# Editing a nanobody against ribosomal silencing factor RsfS

The target is ribosomal silencing factor RsfS from Bacillota.

Target sequence: MTSLEQARKIVQVMDSKKAKDIRLIKIEGISSLGDYFVVASASNTTQVKAIADEVEDEMTKLGLEPNRVEGRQSAQWILMDYYDVMVHVFLDEARSFYNLERLWSDAPQLDISDLLTQN

Starting nanobody, numbered sequentially rather than by an antibody scheme: QVQLVESGGGLVQPGGSLRLSCAASGFKFSEYLMNWVRQAPGKGPEWIAVIWGPISIYRTDSTKGRFTISRDNAKNTLYLQMTSLKPEDTALYYCAKDMPDGVDLKYRGPGTQVTVSS

The two are predicted to dock like this:
Amino acid sequence: MTSLEQARKIVQVMDSKKAKDIRLIKIEGISSLGDYFVVASASNTTQVKAIADEVEDEMTKLGLEPNRVEGRQSAQWILMDYYDVMVHVFLDEARSFYNLERLWSDAPQLDISDLLTQN
Amino acid sequence: QVQLVESGGGLVQPGGSLRLSCAASGFKFSEYLMNWVRQAPGKGPEWIAVIWGPISIYRTDSTKGRFTISRDNAKNTLYLQMTSLKPEDTALYYCAKDMPDGVDLKYRGPGTQVTVSS
């Protein structure tokens, strides 16, 4: 399973859990952190945890385990390191406050409209 | 009971350097993002930097290249290395566990004073 295929699966899972403002950012060749960032947010910490848990569960069904997961306890910002794919699940306020995406404002955001539900 | 204790502040001339430390206890330090925040006299709090996993984010261009956030999880200690200090950097510097919520900084230390003056 390629890193792009993994990133697209994660987007689909996040959408199924009603994550907000899901973005897929290609950082390959731009950052040593990996090939892709997947970023989403939620309005409360319970939902932040639920999104991260579902991502982990679905990736485990595909035989993929994260290198590490950080921030699960407070759930203000959960980082899930899938080696070439960095997953960020934010509380809405944390996403706005840190504005992580500005670090890669020159990186392409990929079209994920085919992965999102219309509900 | 979360405890955060800052140290390393002091009086320094413009162009000088300081290394601030924040000793943490009462929680699993490595599992939380950590912040440096400063507050100058008569001003509101100014977030400076956060460290989380492999990622460090700095708030402003005014601190670009001059300040470095780091942590030592084995020692439960957060650091801020400051170089090329300016009078405008004079403030109370404190560390905070988790995101600083607007006006609510309930998981912060008492701070360490940094004064940059000739």

Every structure and binding outcome here comes from prediction, and none has been measured.

## Glu31→Gln

How does the Glu31→Gln mutant compare in affinity with the starting design, our first reference?

Result: It is predicted to fall short, so the reference stays.

Glu31, in the binder's CDR1 loop, only grazes target Gly71. Glutamine keeps its size but removes its charge, and the mutant cannot be placed reliably on RsfS. So faint a contact does not explain the loss.

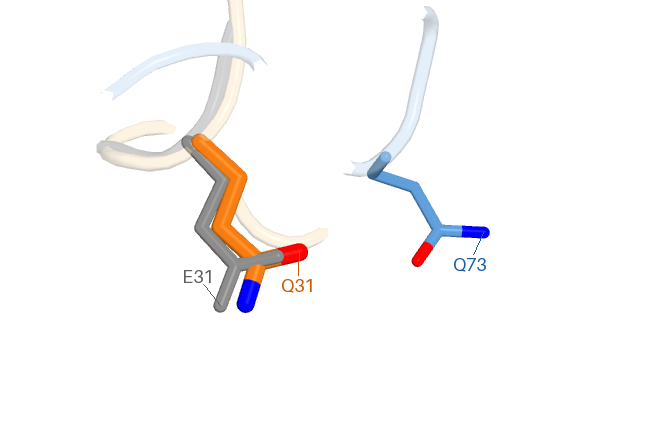
Glu31→Gln near target Gln73, with the old side chain in gray, the new one in orange and the target in blue. In every panel, a dashed line is a polar contact in that particular model; some don't hold up in repeat predictions, and the text doesn't count them.

## Leu33→Ala, Met99→Val and Pro100→Leu

If Leu33→Ala, Met99→Val and Pro100→Leu go into the binder, is the complex more or less stable?

Result: About equally stable in the model, and the edits are not kept.

In CDR1, alanine loses leucine's contacts with target Trp77 and Tyr98. In CDR3, Val99 still meets target Ala94 and Tyr98, with its backbone hydrogen bond switched from Gln76 to Tyr98. Position 100 leaves target Phe97 for Gln76 and Glu93, while binder Val103 takes over at Phe97. Gains and losses may cancel.

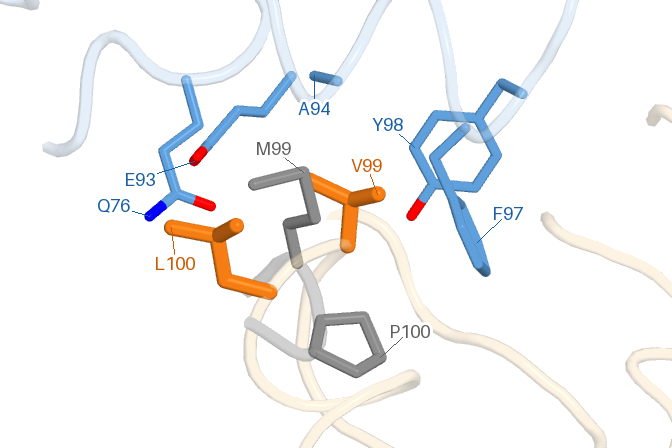
Met99→Val and Pro100→Leu beside target Gln76, Glu93, Ala94, Phe97 and Tyr98.

## Leu33→Ala, Asn35→Thr and Met99→Pro

How do Leu33→Ala, Asn35→Thr and Met99→Pro alter the way the binder recognises RsfS?

Result: Predicted recognition is about as good, and the reference stands.

The binder sits differently, however. Ala33 and Thr35 make no lasting contact, giving up both packing and a hydrogen bond at target Tyr98, and Pro99 lies against target Leu103 and Trp104. The tie therefore says little about how these edits suit the original pose.

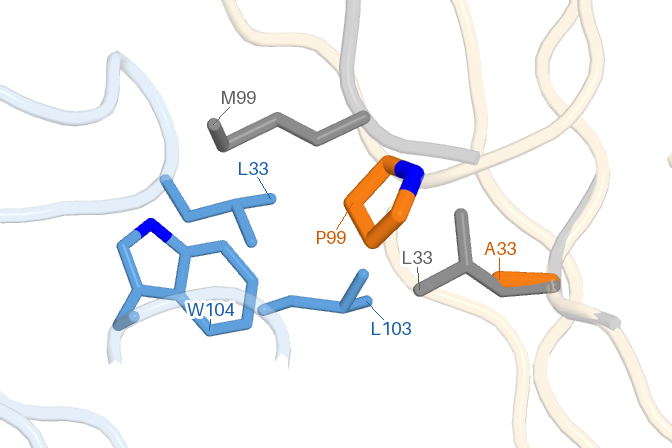
Met99→Pro and Leu33→Ala with target Leu33, Leu103 and Trp104, the old binder overlaid on the new pose.

## Tyr32→Ser, Asn35→Tyr and Pro54→Asp

Does binding suffer with Tyr32→Ser, Asn35→Tyr and Pro54→Asp?

Result: Yes, predicted binding suffers, and the edits are dropped.

In the reference, Tyr32 rests on target Gln73, Asn35 hydrogen-bonds to target Tyr98, and Pro54 in CDR2 touches target Leu33. The mutant has no dependable binding geometry. Crowding at position 35 or a charge beside leucine could be responsible, but neither is tested alone.

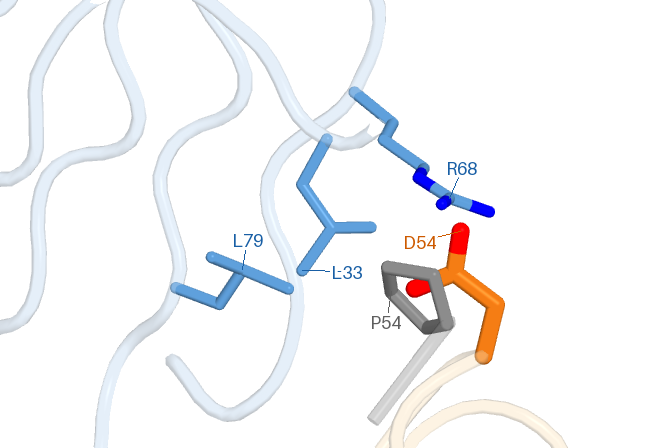
Pro54→Asp, overlaid on the reference pose, near target Leu33, Arg68 and Leu79.

## Trp52→His

How does the affinity of the Trp52→His mutant compare with that of the reference?

Result: It is predicted to outperform it by a wide margin, and becomes the new reference.

Tryptophan at this CDR2 position lies against target Glu70, Gly71 and Trp77 and hydrogen-bonds to the Trp77 backbone. Histidine keeps that bond while exchanging Gly71 for Leu79, and binder Pro54 now reaches target Met86. The smaller ring probably lets the loop settle against the hydrophobic side chains of the target's strands.

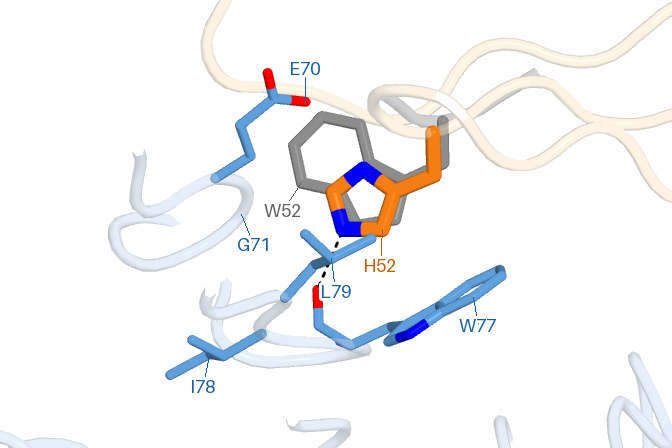
Trp52→His among target Glu70, Gly71, Trp77, Ile78 and Leu79.

## His52→Trp, Met99→Pro and Asp101→Gly

Is the complex more or less stable with His52→Trp, Met99→Pro and Asp101→Gly?

Result: Far less stable, by prediction. The reference keeps His52.

No convincing pose emerges. Restoring tryptophan undoes the previous gain, and proline replaces a methionine that touches target Glu93, Ala94, Phe97 and Tyr98. Binder Asp101 has no regular partner to lose, so the first two edits are the likelier causes.

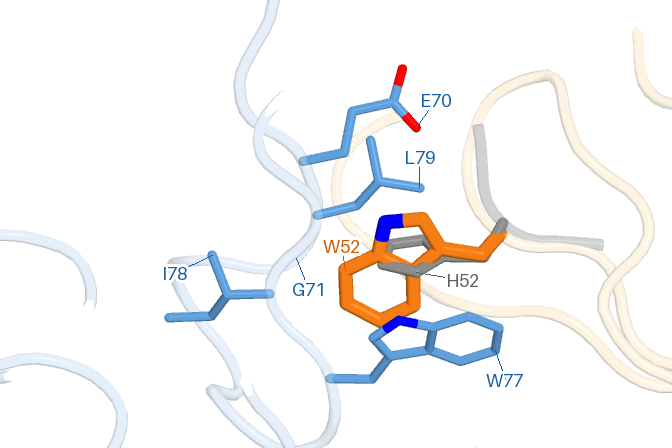
His52→Trp, overlaid on the reference pose, with target Glu70, Trp77 and Leu79.

## Ile57→Leu

What does Ile57→Leu do to recognition of the target?

Result: Modelled recognition is essentially unchanged, so Ile57 stays.

Both side chains at this CDR2 position nestle against target Trp77, Leu100 and Leu103, and leucine also reaches Tyr98. This hydrophobic patch appears to accept either shape.

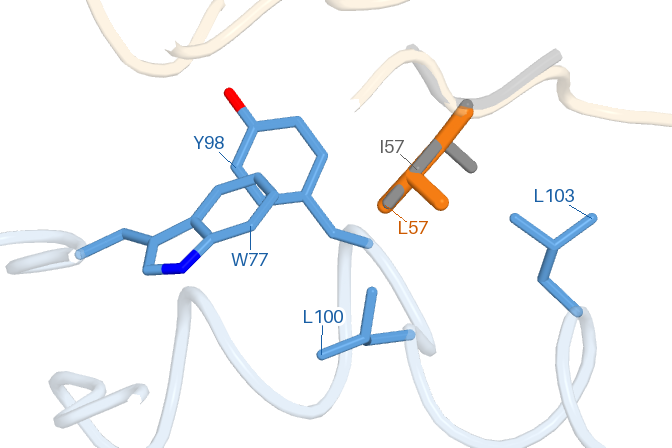
Ile57→Leu against target Trp77, Tyr98, Leu100 and Leu103.

## Met99→Pro

If Met99→Pro is made alone, does binding suffer?

Result: Yes, predicted binding suffers badly, and the edit is rejected.

Met99 lies along the target helix carrying Phe97 and Tyr98, and its backbone hydrogen-bonds to target Gln76. With proline, the binder finds no reliable placement. Proline lacks a backbone NH and restricts the chain's angles, which may keep CDR3 from adopting the shape this pose needs.

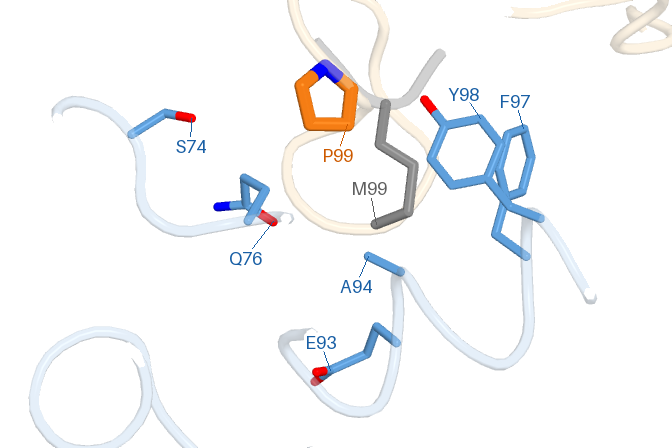
Met99→Pro with target Ser74, Gln76, Glu93, Ala94, Phe97 and Tyr98.

## His52→Ile, Asp98→Leu and Asp101→Val

Where does a mutant with His52→Ile, Asp98→Leu and Asp101→Val stand in affinity?

Result: It is expected to fall far short of the reference, and is set aside.

Ile52 still touches target Glu70, Trp77 and Leu79, but its side chain cannot hydrogen-bond to the Trp77 backbone. Leu98 likewise loses aspartate's bond to target Ser74. New contacts from binder Val101 and Arg59 to target Phe97 do not rescue the mutant, which suggests that the lost polar interactions matter.

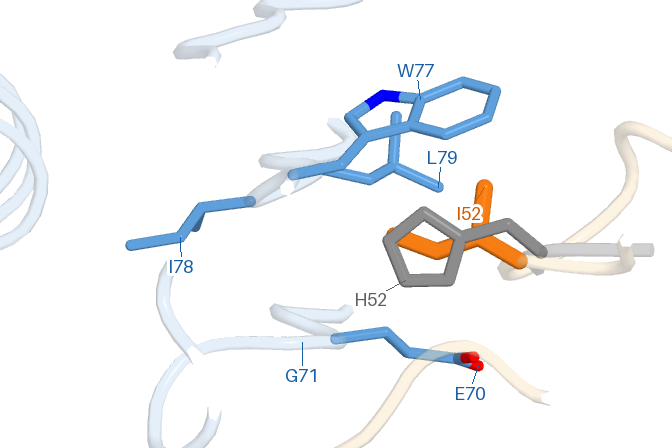
His52→Ile beside target Glu70, Gly71, Trp77, Ile78 and Leu79.

## Leu33→Ala, His52→Phe and Met99→Ala

Do Leu33→Ala, His52→Phe and Met99→Ala make the complex more or less stable?

Result: Less stable in the prediction, so the reference is retained.

Phe52 covers much the same surface as histidine but lacks the bond to target Trp77, and binder Gly53 loses its backbone bond to target Glu70. Ala33 only brushes target Trp77 and Tyr98, while Ala99 reaches less of the helix. Any of these losses could contribute.

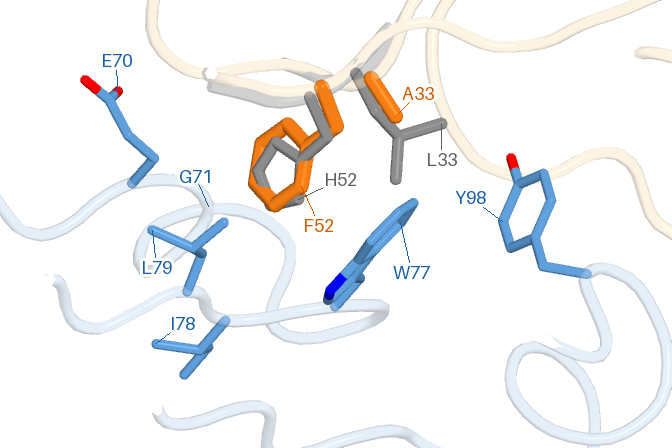
His52→Phe and Leu33→Ala with target Glu70, Trp77, Leu79 and Tyr98.

## Met34→Asn

How does Met34→Asn affect recognition of RsfS?

Result: Predicted recognition improves, and this mutant becomes the reference.

Neither residue at this CDR1 position stays in touch with the target. Nearby, though, binder Ser30 gains packing against target Glu70, and the backbones of Ser30 and Glu31 now hydrogen-bond to those of target Gly71 and Gln73. Binder Pro54 lets go of target Arg68. The benefit seems indirect, perhaps from a reshaped CDR1 that lines up with the target loop.

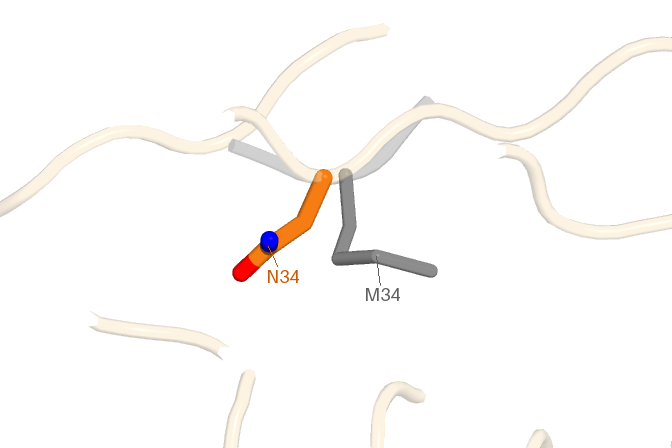
Met34→Asn, with no target residue near enough to draw.

## Met99→Glu

Does Met99→Glu hurt binding?

Result: No, computed binding holds steady. The reference keeps Met99.

Glutamate maintains neither methionine's packing against target Glu93, Ala94 and Tyr98 nor its backbone bond to Gln76, while binder Ile57 picks up Tyr98. Those Met99 contacts appear dispensable here, which points to backbone shape as the trouble with proline.

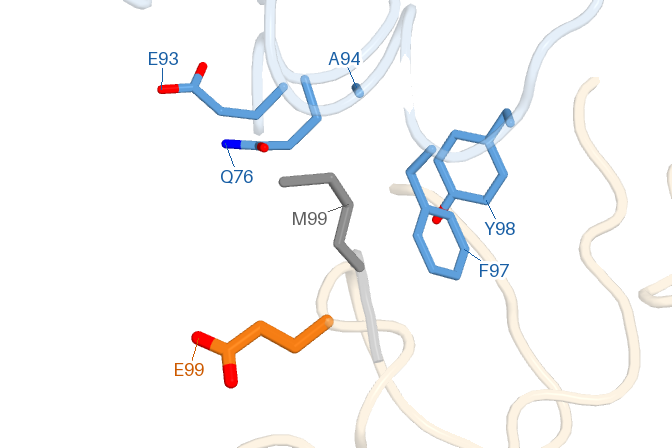
Met99→Glu near target Gln76, Glu93, Ala94, Phe97 and Tyr98.

## Phe29→Leu, Ser30→Val and Ser56→Val

How does a mutant carrying Phe29→Leu, Ser30→Val and Ser56→Val compare in affinity?

Result: It is predicted to outperform the reference, and all three edits carry forward.

Val30 keeps serine's packing against target Glu70 and its backbone bond to Gly71. Position 29 stays off the interface, position 56 loses a glancing touch on target Leu103, and binder Ile55 parts from target Leu100. The contacts do not explain the gain, and no single edit can take credit.

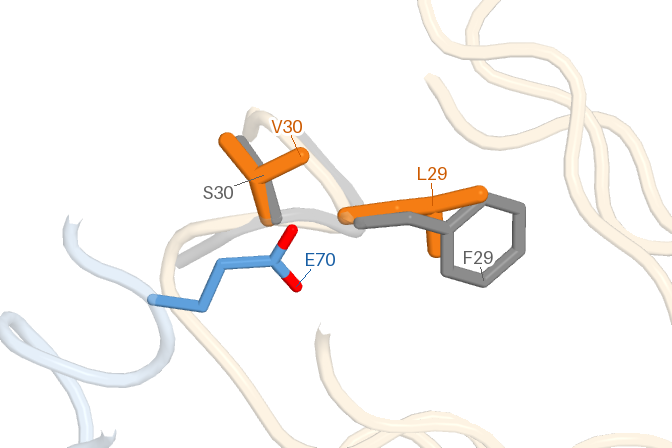
Ser30→Val and Phe29→Leu with target Glu70.

## Val30→Ser, Ile55→Trp and Pro100→Phe

With Val30→Ser, Ile55→Trp and Pro100→Phe, does the complex gain or lose stability?

Result: It loses a great deal of predicted stability, and the edits are discarded.

Position 30 keeps its contacts. Trp55 spreads beyond isoleucine's patch to target Leu33, Phe37, Leu79, Leu100 and Trp104, and Phe100 adds target Gln76, Glu93 and Ala94. Yet binder His52 loses target Leu79, and Pro54 loses both Leu79 and Met86. The bulky rings may win their contacts by lifting their neighbours out of place.

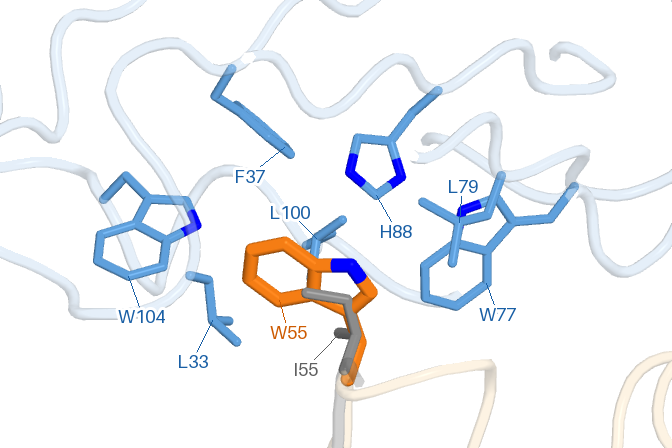
Ile55→Trp among target Leu33, Phe37, Trp77, Leu79, His88, Leu100 and Trp104.

## Asp98→Asn

Does Asp98→Asn change how the binder recognises the target?

Result: Recognition is about the same in the model, so Asp98 remains.

Both versions of this CDR3 residue lean on target Gln76. Their shapes are nearly identical, and the negative charge seems to add little.

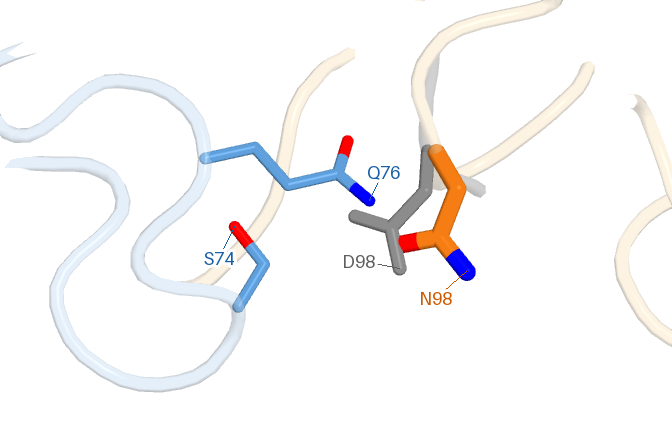
Asp98→Asn beside target Ser74 and Gln76.

## Val50→Tyr

If Val50→Tyr is made, does binding suffer?

Result: Yes, predicted binding drops sharply, and Val50 is kept.

Valine, at the start of CDR2, sits against target Tyr98. With tyrosine, the binder adopts another pose, in which the new ring meets target Leu33. The original site probably has too little room for it without rearrangement.

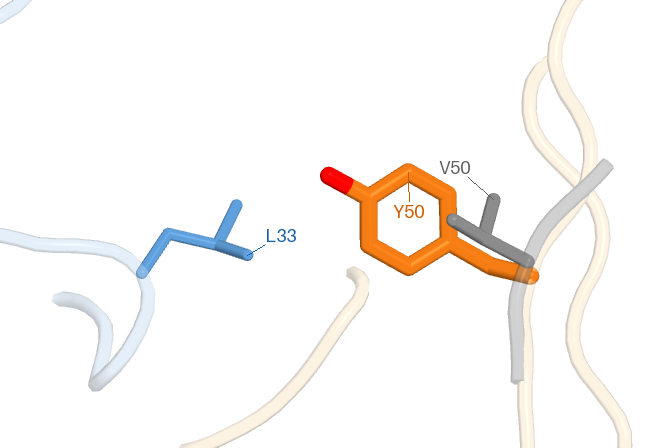
Val50→Tyr with target Leu33, the old binder overlaid on the new pose.

## Val50→Tyr, His52→Asn and Asp98→Leu

How does affinity with Val50→Tyr, His52→Asn and Asp98→Leu compare with the reference?

Result: It is computed to fall far short, leaving the reference in place.

Here Tyr50 does reach target Trp77 and Tyr98, but binder Trp47 loses Tyr98. Asn52 keeps the bond to the target's Trp77 backbone without histidine's packing on Glu70 and Trp77. Position 98 shifts from target Gln76 to Phe97, and binder Met99 loses its bond to Gln76. Crowding and thinner packing may both contribute.

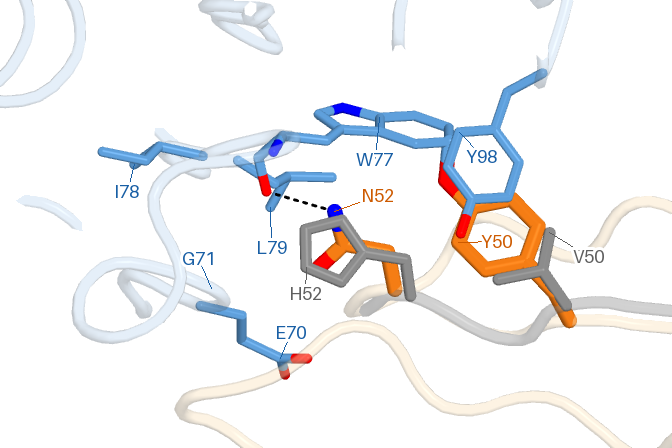
His52→Asn and Val50→Tyr with target Glu70, Trp77, Leu79 and Tyr98.

## Leu33→Tyr, Asn35→Trp and Pro54→Met

If Leu33→Tyr, Asn35→Trp and Pro54→Met go into the binder, is the complex more or less stable?

Result: Much less stable, by prediction, and none of the edits is kept.

In the reference, binder Leu33 and Asn35 converge on target Tyr98, while Pro54 rests on target Leu33, Leu79 and Met86. The mutant yields no trustworthy pose. The large aromatics plausibly overfill the space around Tyr98, and losing proline may loosen CDR2.

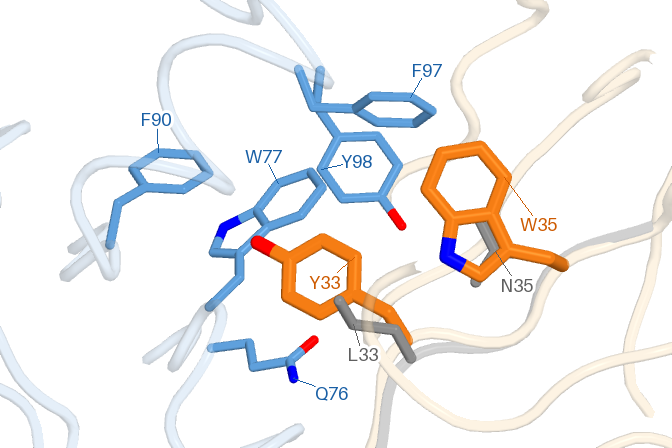
Leu33→Tyr and Asn35→Trp, overlaid on the reference pose, with target Gln76, Trp77, Phe90, Phe97 and Tyr98.

## The final design

The best design carries Phe29→Leu, Ser30→Val, Met34→Asn, Trp52→His and Ser56→Val. It is predicted to bind far better than the start, through a confidently modelled interface.

Final sequence: QVQLVESGGGLVQPGGSLRLSCAASGFKLVEYLNNWVRQAPGKGPEWIAVIHGPIVIYRTDSTKGRFTISRDNAKNTLYLQMTSLKPEDTALYYCAKDMPDGVDLKYRGPGTQVTVSS

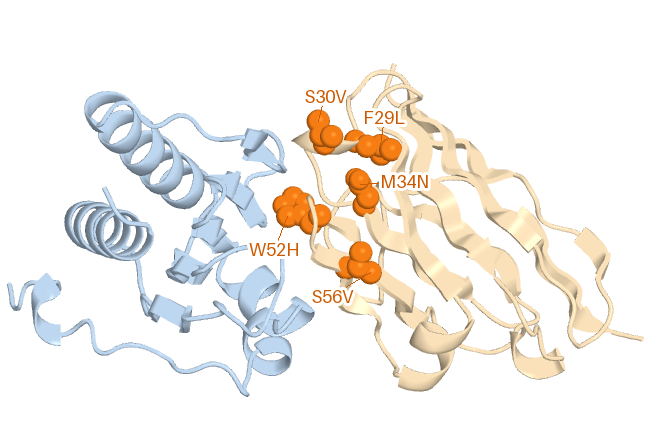
The final complex, with RsfS in pale blue, the binder in pale orange and the side chains that differ from the start as orange spheres.

## What RsfS wants from a binder

The predictions favor a close fit around target Trp77 and Tyr98. On the binder, that means modest aliphatic side chains at Leu33, Val50, Ile55 and Ile57 (where leucine serves equally), a hydrogen bond from Asn35, and framework Trp47 against target Phe97 and Tyr98.

The clearest preference is for histidine at binder position 52, a compact ring that both packs and hydrogen-bonds. Tryptophan fares far worse. Mutants with isoleucine, phenylalanine or asparagine there also lose ground, though each carries other edits.

The predictions also favor a CDR1 that pairs backbone to backbone with the target's Gly71–Ser74 loop, apparently helped by binder Asn34 from outside the interface. CDR3 is more forgiving, accepting asparagine at 98 or glutamate at 99.

They argue against proline at binder position 99, tyrosine at 50 and glutamine at 31, and, on the evidence of combined edits only, against large aromatics at 33, 35, 55 and 100. On this surface, a side chain that leaves its neighbours seated appears to be worth more than one that touches more of the target.